Replacements in a minibinder against a Mesorhizobium methyltransferase

The target was a SAM-dependent methyltransferase from Mesorhizobium.

Target sequence: MSDPTTLFRTWMSHPFRAALLVPSGRALAVAMTREISSSQSPVVELGPGTGVFTRQLILRGVPQERIALIESATSFAHMLRRQFPTAALLDIDATELRRCDPFNGEKIGTVISSLPLLTMPAWRVFAILYGAFHILRPEGAVYQFTYGWRCPVPDSVLDRIGLEATFTEWVFANAPPAQVYRIARRPDAIGRA

Starting binder sequence: NDKDEELAAALLELMVEIKEKLKDEGKLEDLPAVYNQLWAEYEAAKDNDEREAVLDKYEKIVQ

Predicted structure:
């Protein structure tokens, strides 16, 4: 089940099962971090798992100590602490982001999310994004991927917070293919945070 | 606006309080249903007065 052709056929037949079996790939990590450099730090990563995107952030020039990792799974947390000892690791639910201050009052430049927003109830998506944009600086953004065929954030959530989601690219060199979205405050809402 | 922000912050804090109360009572299995209903009522509210009333209703439940 590890070669891309088999995984793609599995995805086409059973999309949710395929999503559970396919680890985040290098091509997706490149796409998710394409617009990020040290000037977009500090970075918060939601659901880093085995750290594939975390490693790519470092390759993009984000110092490890400028990365905060939000991971509630104990086994991933242990692995991440060993691999990224100077990154902040917070064992909390992503719905609690509003209460986080991993950089001593400094607003966050970018959030990277691997969370499966498409499968979440709307209140959970709201809590995660509201919290993310509470800690982000006004011009900051969330980068989110999905295996779905459209933006994974409900329009009502975008409208309630004052956000716009922009499709950035397809990642076909990933099994299954993924879409990447950039979520940011609408221009008329930038001064609110 | 500022009232929308105030109510959104209050909603998220209330959700934390509900979780802690249900956890203390050993009823954490009820949390998804309570959250779904709270959100549905909050989103169906027509204005901020109604949203505040929804929050007040659920605050009484955690007391």
């Amino acid at each position: 089940m590890s070669d891309p052709t088999t995984l793609f056929r599995t995805w086409m037949s059973h999309p949710f099962r395929a999503a559970l079996l396919v680890p985040s790939g290098r091509a997706l990590a490149v796409a998710m971090t394409r617009e990020i450099s040290s000037s977009q730090s500090p970075v918060v990563e939601l659901g880093p798992g085995t750290g594939v995107f975390t490693r790519q952030l470092i390759l993009r020039g984000v110092p490890q100590e400028r990365i905060a990792l939000i991971e509630s799974a104990t086994s991933f947390a242990h692995m991440l602490r060993r691999q990224f000892p100077t990154a902040a690791l917070l064992d909390i639910d992503a719905t609690e982001l509003r209460r986080c201050d991993p950089f001593n009052g400094e607003k966050i430049g970018t959030v990277i999310s691997s969370l499966p927003l498409l499968t979440m109830p709307a209140w959970r998506v709201f809590a995660i994004l509201y919290g993310a944009f509470h800690i982000l600086r006004p011009e900051g953004a969330v980068y989110q991927f999905t295996y779905g065929w459209r933006c994974p954030v409900p329009d009502s959530v975008l409208d309630r917070i004052g956000l716009e989601a922009t499709f950035t690219e397809w990642v076909f060199a990933n099994a299954p293919p993924a879409q990447v979205y950039r979520i940011a405050r609408r221009p008329d809402a930038i001064g609110r945070a | 606006n500022d009232k929308d922000e105030e109510l959104a912050a209050a909603l998220l804090e209330l959700m934390v309080e509900i979780k802690e109360k249900l956890k203390d009572e050993g009823k954490l299995e009820d949390l998804p249903a309570v959250y779904n209903q709270l959100w549905a009522e909050y989103e169906a509210a027509k204005d901020n007065d109604e949203r505040e009333a929804v929050l007040d209703k659920y605050e009484k439940i955690v007391q």

All structures and binding outcomes reported here were computed, and none was measured.

The first round changed the binder's alanine 9 to valine, in helix 1, and tyrosine 35 to glutamine, in helix 2. The predicted grip on the target tightened greatly. Ala9 had only grazed target Arg98 and Tyr130, whereas the larger Val9 rested against Arg98. Gln35 lay against target Trp123 as the tyrosine had, and binder Glu5 lost its hydrogen bonds to target Tyr130. Neither replacement could be credited alone. This variant became the parent, the best design so far and the basis for further replacements.

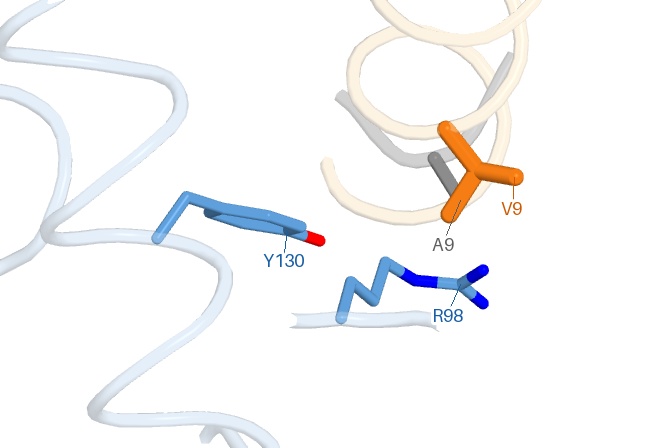
Alanine 9 to valine, with the old side chain in gray, the new one in orange and target Arg98 and Tyr130 in blue. In every panel, a dashed line is a polar contact in that particular model; the text follows the consensus of the predictions, so the two can differ.

Round 2 changed glutamate 13 to aspartate in the binder's first helix. With this replacement, predicted binding was essentially unaffected. Glu13 had only brushed target Arg99, while the shorter Asp13 formed salt bridges with both Arg98 and Arg99. The charges were well matched, but the new pairs brought no clear benefit, and the parent was kept.

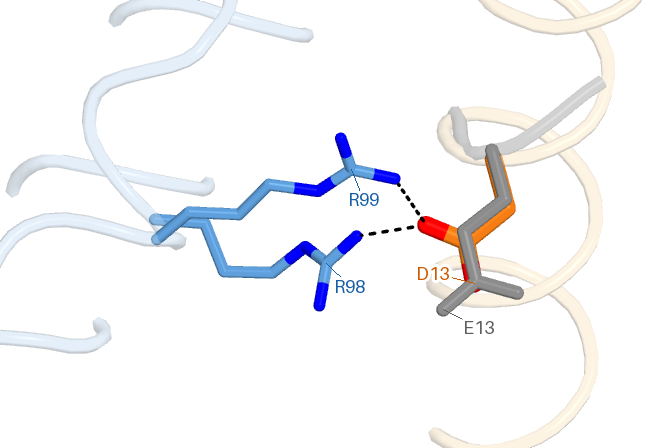
Glutamate 13 to aspartate, with target Arg98 and Arg99.

Round 3 combined glutamate 13 to aspartate with glutamate 43 to valine, in helix 2. In this variant, interaction with the target was predicted to be favoured. Asp13 again bridged target Arg98 and Arg99, although binder Val9 eased away from Arg98. Val43 sat against target Ser156, to which Glu43 had hydrogen bonded. Since Asp13 alone had been neutral, the gain pointed to the small nonpolar side chain at position 43, by itself or together with Asp13. Both replacements entered the parent.

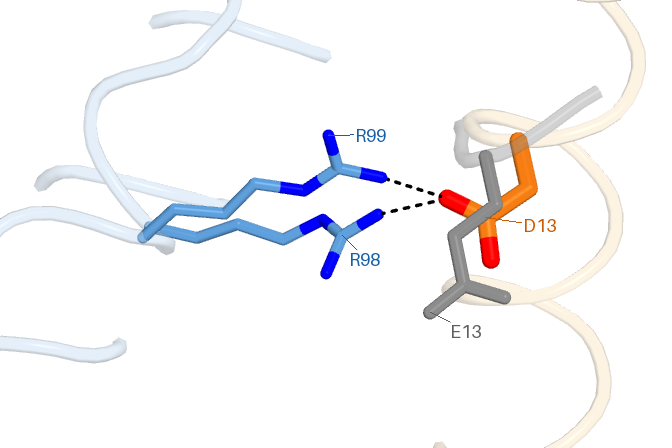
Glutamate 13 to aspartate in round 3, beside target Arg98 and Arg99.

Round 4 changed glutamate 5 to arginine, early in helix 1. Here the replacement kept predicted binding steady. Glu5 had been in marginal contact with target Tyr130 and His134, and Arg5 only skimmed Tyr130, while binder Trp39 gained contact with target Arg160. Tolerance of a reversed charge suggested that this side chain contributed little. The parent was unchanged.

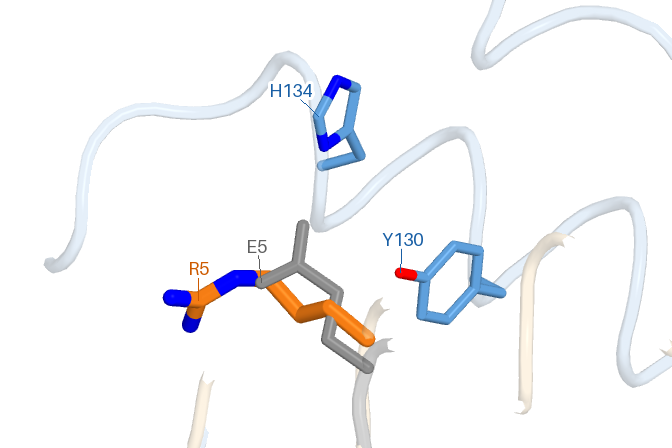
Glutamate 5 to arginine, with target Tyr130 and His134.

Round 5 changed aspartate 13 to tryptophan and, in helix 2, tryptophan 39 to valine. The double change hurt predicted binding severely, and the variant could not be placed reliably on the target. In the parent, Asp13 paired with target Arg98 and Arg99, and Trp39 covered target Ala122, Trp123 and Phe126. Losing the charge, the broad aromatic surface or both could have been responsible.

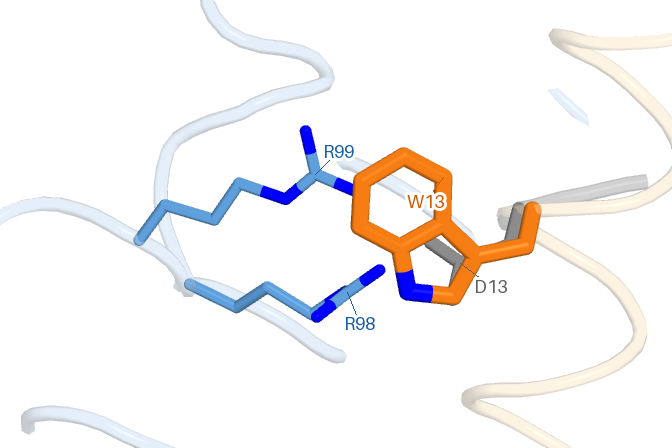
Aspartate 13 to tryptophan, laid onto the parent's pose, with target Arg98 and Arg99.

Round 6 changed aspartate 4 to leucine and aspartate 13 to serine, both in helix 1. The outcome was a large loss of predicted binding, with no dependable model of the complex. Asp4 had scarcely reached target Arg160, whereas Asp13 had held salt bridges to target Arg98 and Arg99 that neutral serine cannot form. Position 13 was therefore the likelier cause, although it was not isolated.

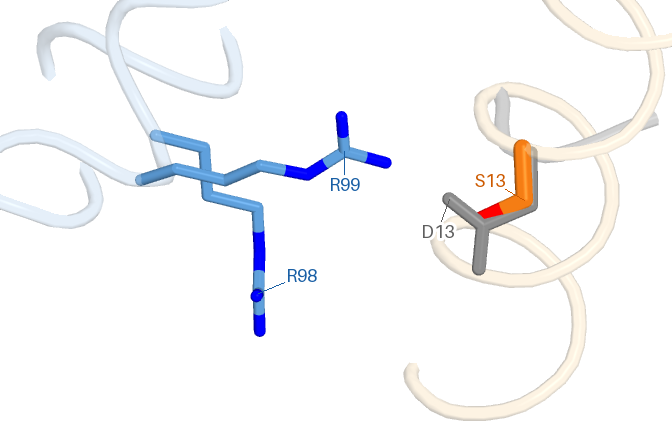
Aspartate 13 to serine, with target Arg98 and Arg99.

Round 7 changed valine 9 to methionine and aspartate 13 to glycine. The modelled grip loosened sharply, leaving the bound arrangement uncertain. Val9 had made only light contact with target Arg98 and Tyr130, and the fit of methionine there could not be judged. Glycine removed the carboxylate facing target Arg98 and Arg99 and, being flexible, may also have destabilised helix 1.

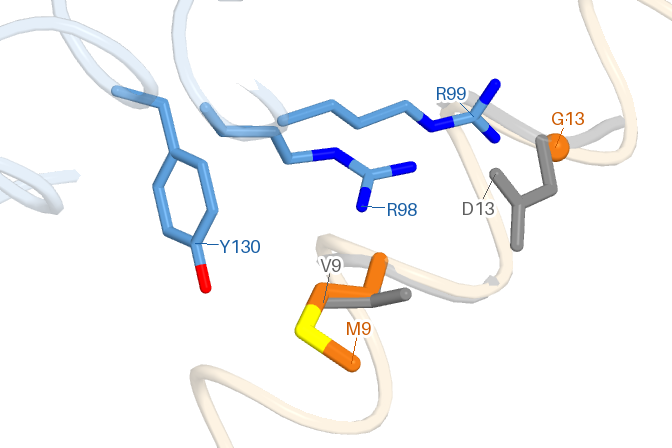
Valine 9 to methionine and aspartate 13 to glycine, laid onto the parent's pose, with target Arg98, Arg99 and Tyr130.

Round 8 changed aspartate 13 to glutamate and, in helix 2, asparagine 36 to aspartate. With this pair, predicted binding suffered. Glu13 kept the charge but lost the salt bridges to target Arg98 and Arg99, while binder Val9 settled back against Arg98. Asp36, like Asn36, stayed at the fringe of target Pro121 and Trp123. The lost bridges were a possible cause, but the two acids had performed alike in round 2, so the new charge at position 36 may also have mattered.

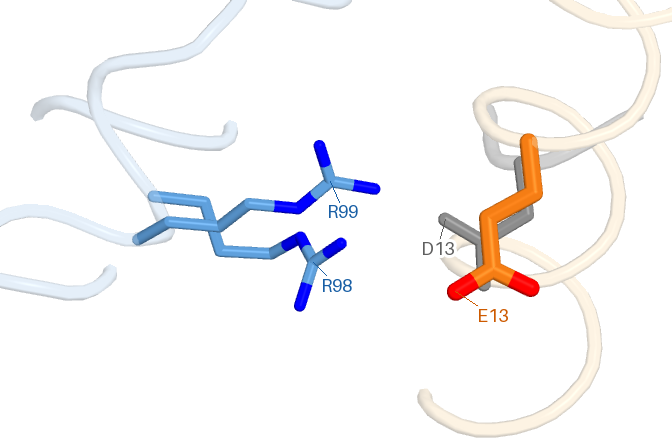
Aspartate 13 to glutamate, with target Arg98 and Arg99.

Round 9 changed aspartate 13 to threonine and tryptophan 39 to valine. In this variant, the computed interaction was strongly disfavoured, and no trustworthy complex emerged. Threonine offered no charge to target Arg98 and Arg99, and valine was probably too small to span target Ala122, Trp123 and Phe126 as Trp39 had. As in round 5, the two effects could not be separated.

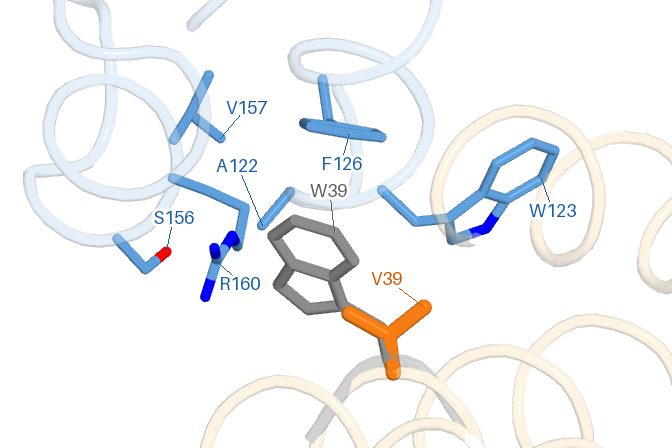
Tryptophan 39 to valine, laid onto the parent's pose, with target Ala122, Trp123, Phe126, Ser156, Val157 and Arg160.

Round 10 changed aspartate 4 to arginine and glutamate 5 to isoleucine. Here the replacements lowered predicted binding greatly. Arg4 hydrogen bonded to the backbone of target Arg160, a residue Asp4 had only grazed, and Ile5, like Glu5, hardly met target Tyr130. Binder Val43 shifted from target Ser156 to Arg160, Val9 gained contact with target Arg98, and Leu11 came away from target Phe126. The lost hydrophobic contact, or a less negative helix facing an arginine-rich surface, may have outweighed the additions.

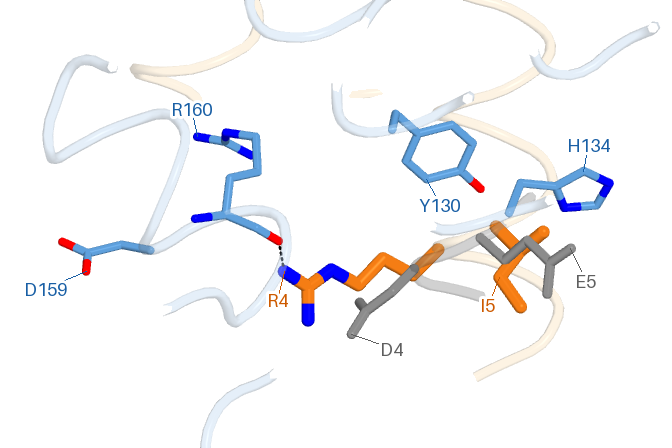
Aspartate 4 to arginine and glutamate 5 to isoleucine, with target Tyr130, His134, Asp159 and Arg160.

Round 11 changed leucine 12 to glutamate, in helix 1, and glutamine 35 to tyrosine. The change badly hurt predicted binding, and the binder had no well-defined placement. Leu12 had nestled among target Arg98, Phe126, Ala127 and Tyr130, a largely nonpolar site where burying a carboxylate would probably be costly. Tyr35 also reversed a first-round replacement beside target Trp123 and may have shared in the loss.

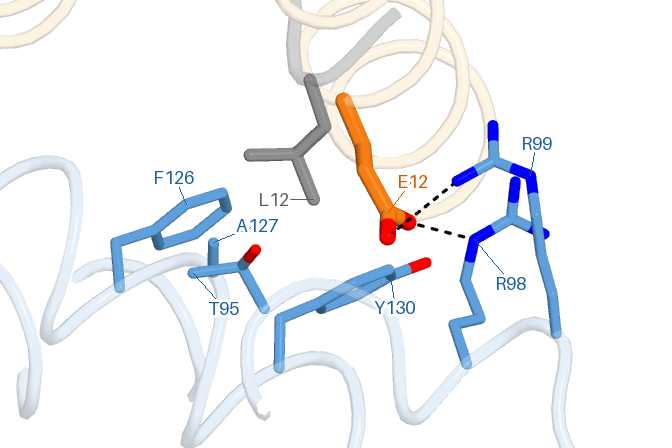
Leucine 12 to glutamate, with target Thr95, Arg98, Arg99, Phe126, Ala127 and Tyr130.

Round 12 changed leucine 11 to aspartate, in helix 1, and arginine 51 to leucine, in helix 3. The outcome was a steep loss of predicted binding, without a reliable bound structure. Leu11 had leaned on target Phe126, whose ring is a poor partner for aspartate. Arg51 had sat near the like charge of target Arg160, so its removal might have eased repulsion. This made Asp11 the more plausible cause, though neither replacement was tested alone.

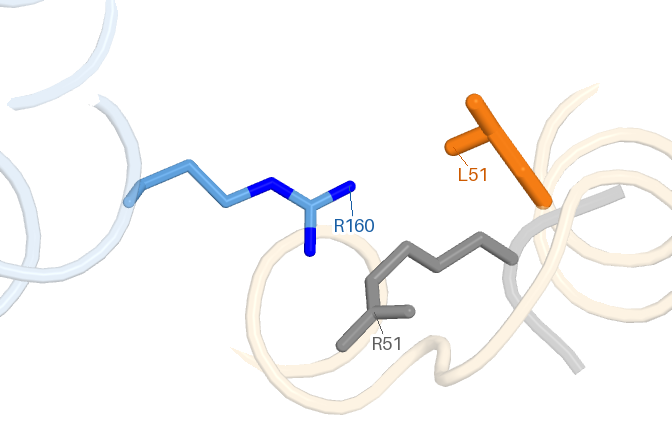
Arginine 51 to leucine, with target Arg160.

Round 13, still working from the round 3 parent, changed valine 9 to aspartate. The predicted grip on the target tightened. Where Val9 had only brushed target Arg98 and Tyr130, Asp9 formed a salt bridge with the arginine, hydrogen bonded to the tyrosine and lay against it. Binder Glu5 also regained a backbone hydrogen bond to target Tyr130. A short carboxylate appeared to suit both the positive charge and the hydrogen bond donor at this site. The variant became the parent.

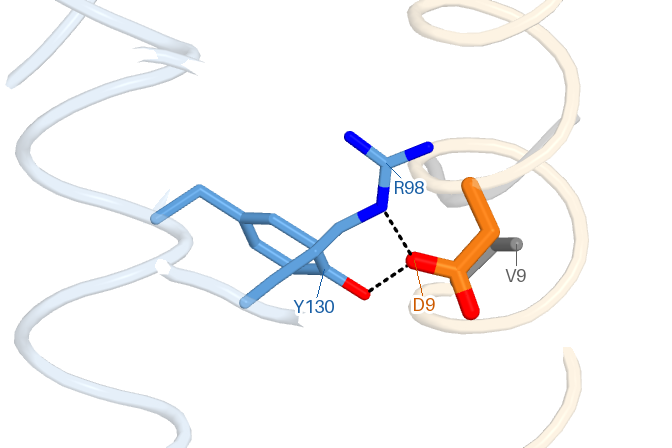
Valine 9 to aspartate, with target Arg98 and Tyr130.

Round 14 changed tryptophan 39 to phenylalanine. With this replacement, predicted binding suffered. Phe39 retained the contacts with target Ala122, Trp123 and Phe126 and added Val157, while binder Asp4 gained a salt bridge with target Arg160. The contacts thus did not explain the decline, although the larger indole ring may have filled the site more completely.

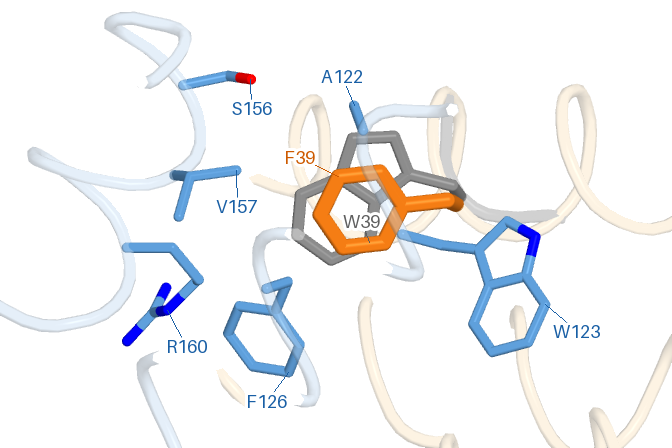
Tryptophan 39 to phenylalanine, with target Ala122, Trp123, Phe126, Ser156, Val157 and Arg160.

Round 15 changed alanine 8 to valine, in helix 1, and glutamine 35 to alanine. In this variant, the modelled interaction was disfavoured. Val8 still met target Phe126 and Tyr130, and Ala35 still met target Trp123. Binder Asp9 and Val43 gained contacts with target Arg98 and Arg160, respectively, but Leu11 and Leu12 both left target Phe126, and Glu5 lost its backbone hydrogen bond. The branched valine may have propped helix 1 away from the surface, though a cost from shortening residue 35 could not be excluded.

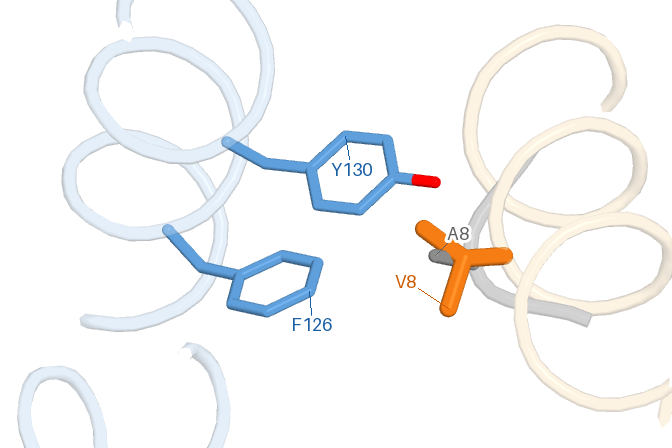
Alanine 8 to valine, with target Phe126 and Tyr130.

The best design overall came from round 13. It differed from the start by alanine 9 to aspartate, glutamate 13 to aspartate, tyrosine 35 to glutamine and glutamate 43 to valine. Its predicted binding was far better than that of the start, and its interface was modelled with confidence.

Final binder sequence: NDKDEELADALLDLMVEIKEKLKDEGKLEDLPAVQNQLWAEYVAAKDNDEREAVLDKYEKIVQ

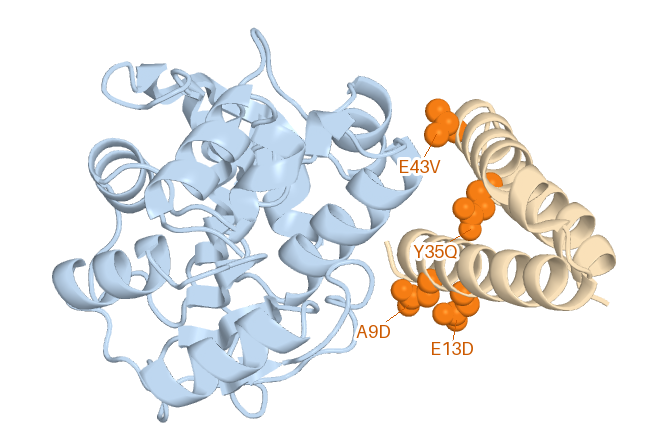
The final complex, with the target in pale blue, the binder in pale orange and the side chains that differ from the start as orange spheres.

Taken together, the predictions favoured a binder that covered the target's Trp123, Phe126 and Tyr130 with a mostly nonpolar face and met its Arg98 and Arg99 with short acids. On the binder, this meant a small alanine at position 8, leucines at 11 and 12, methionine at 15 (never varied) and a large tryptophan at 39, bordered by aspartates at 9 and 13, glutamine at 35 and valine at 43. Support was most direct for Asp9 and Trp39, followed by Val43, while the other preferences rested on paired replacements. Within that limit, the predictions argued against shrinking residue 39, removing the acid at 13, placing acids at 11 or 12, enlarging residue 8, or replacing both acids at 4 and 5.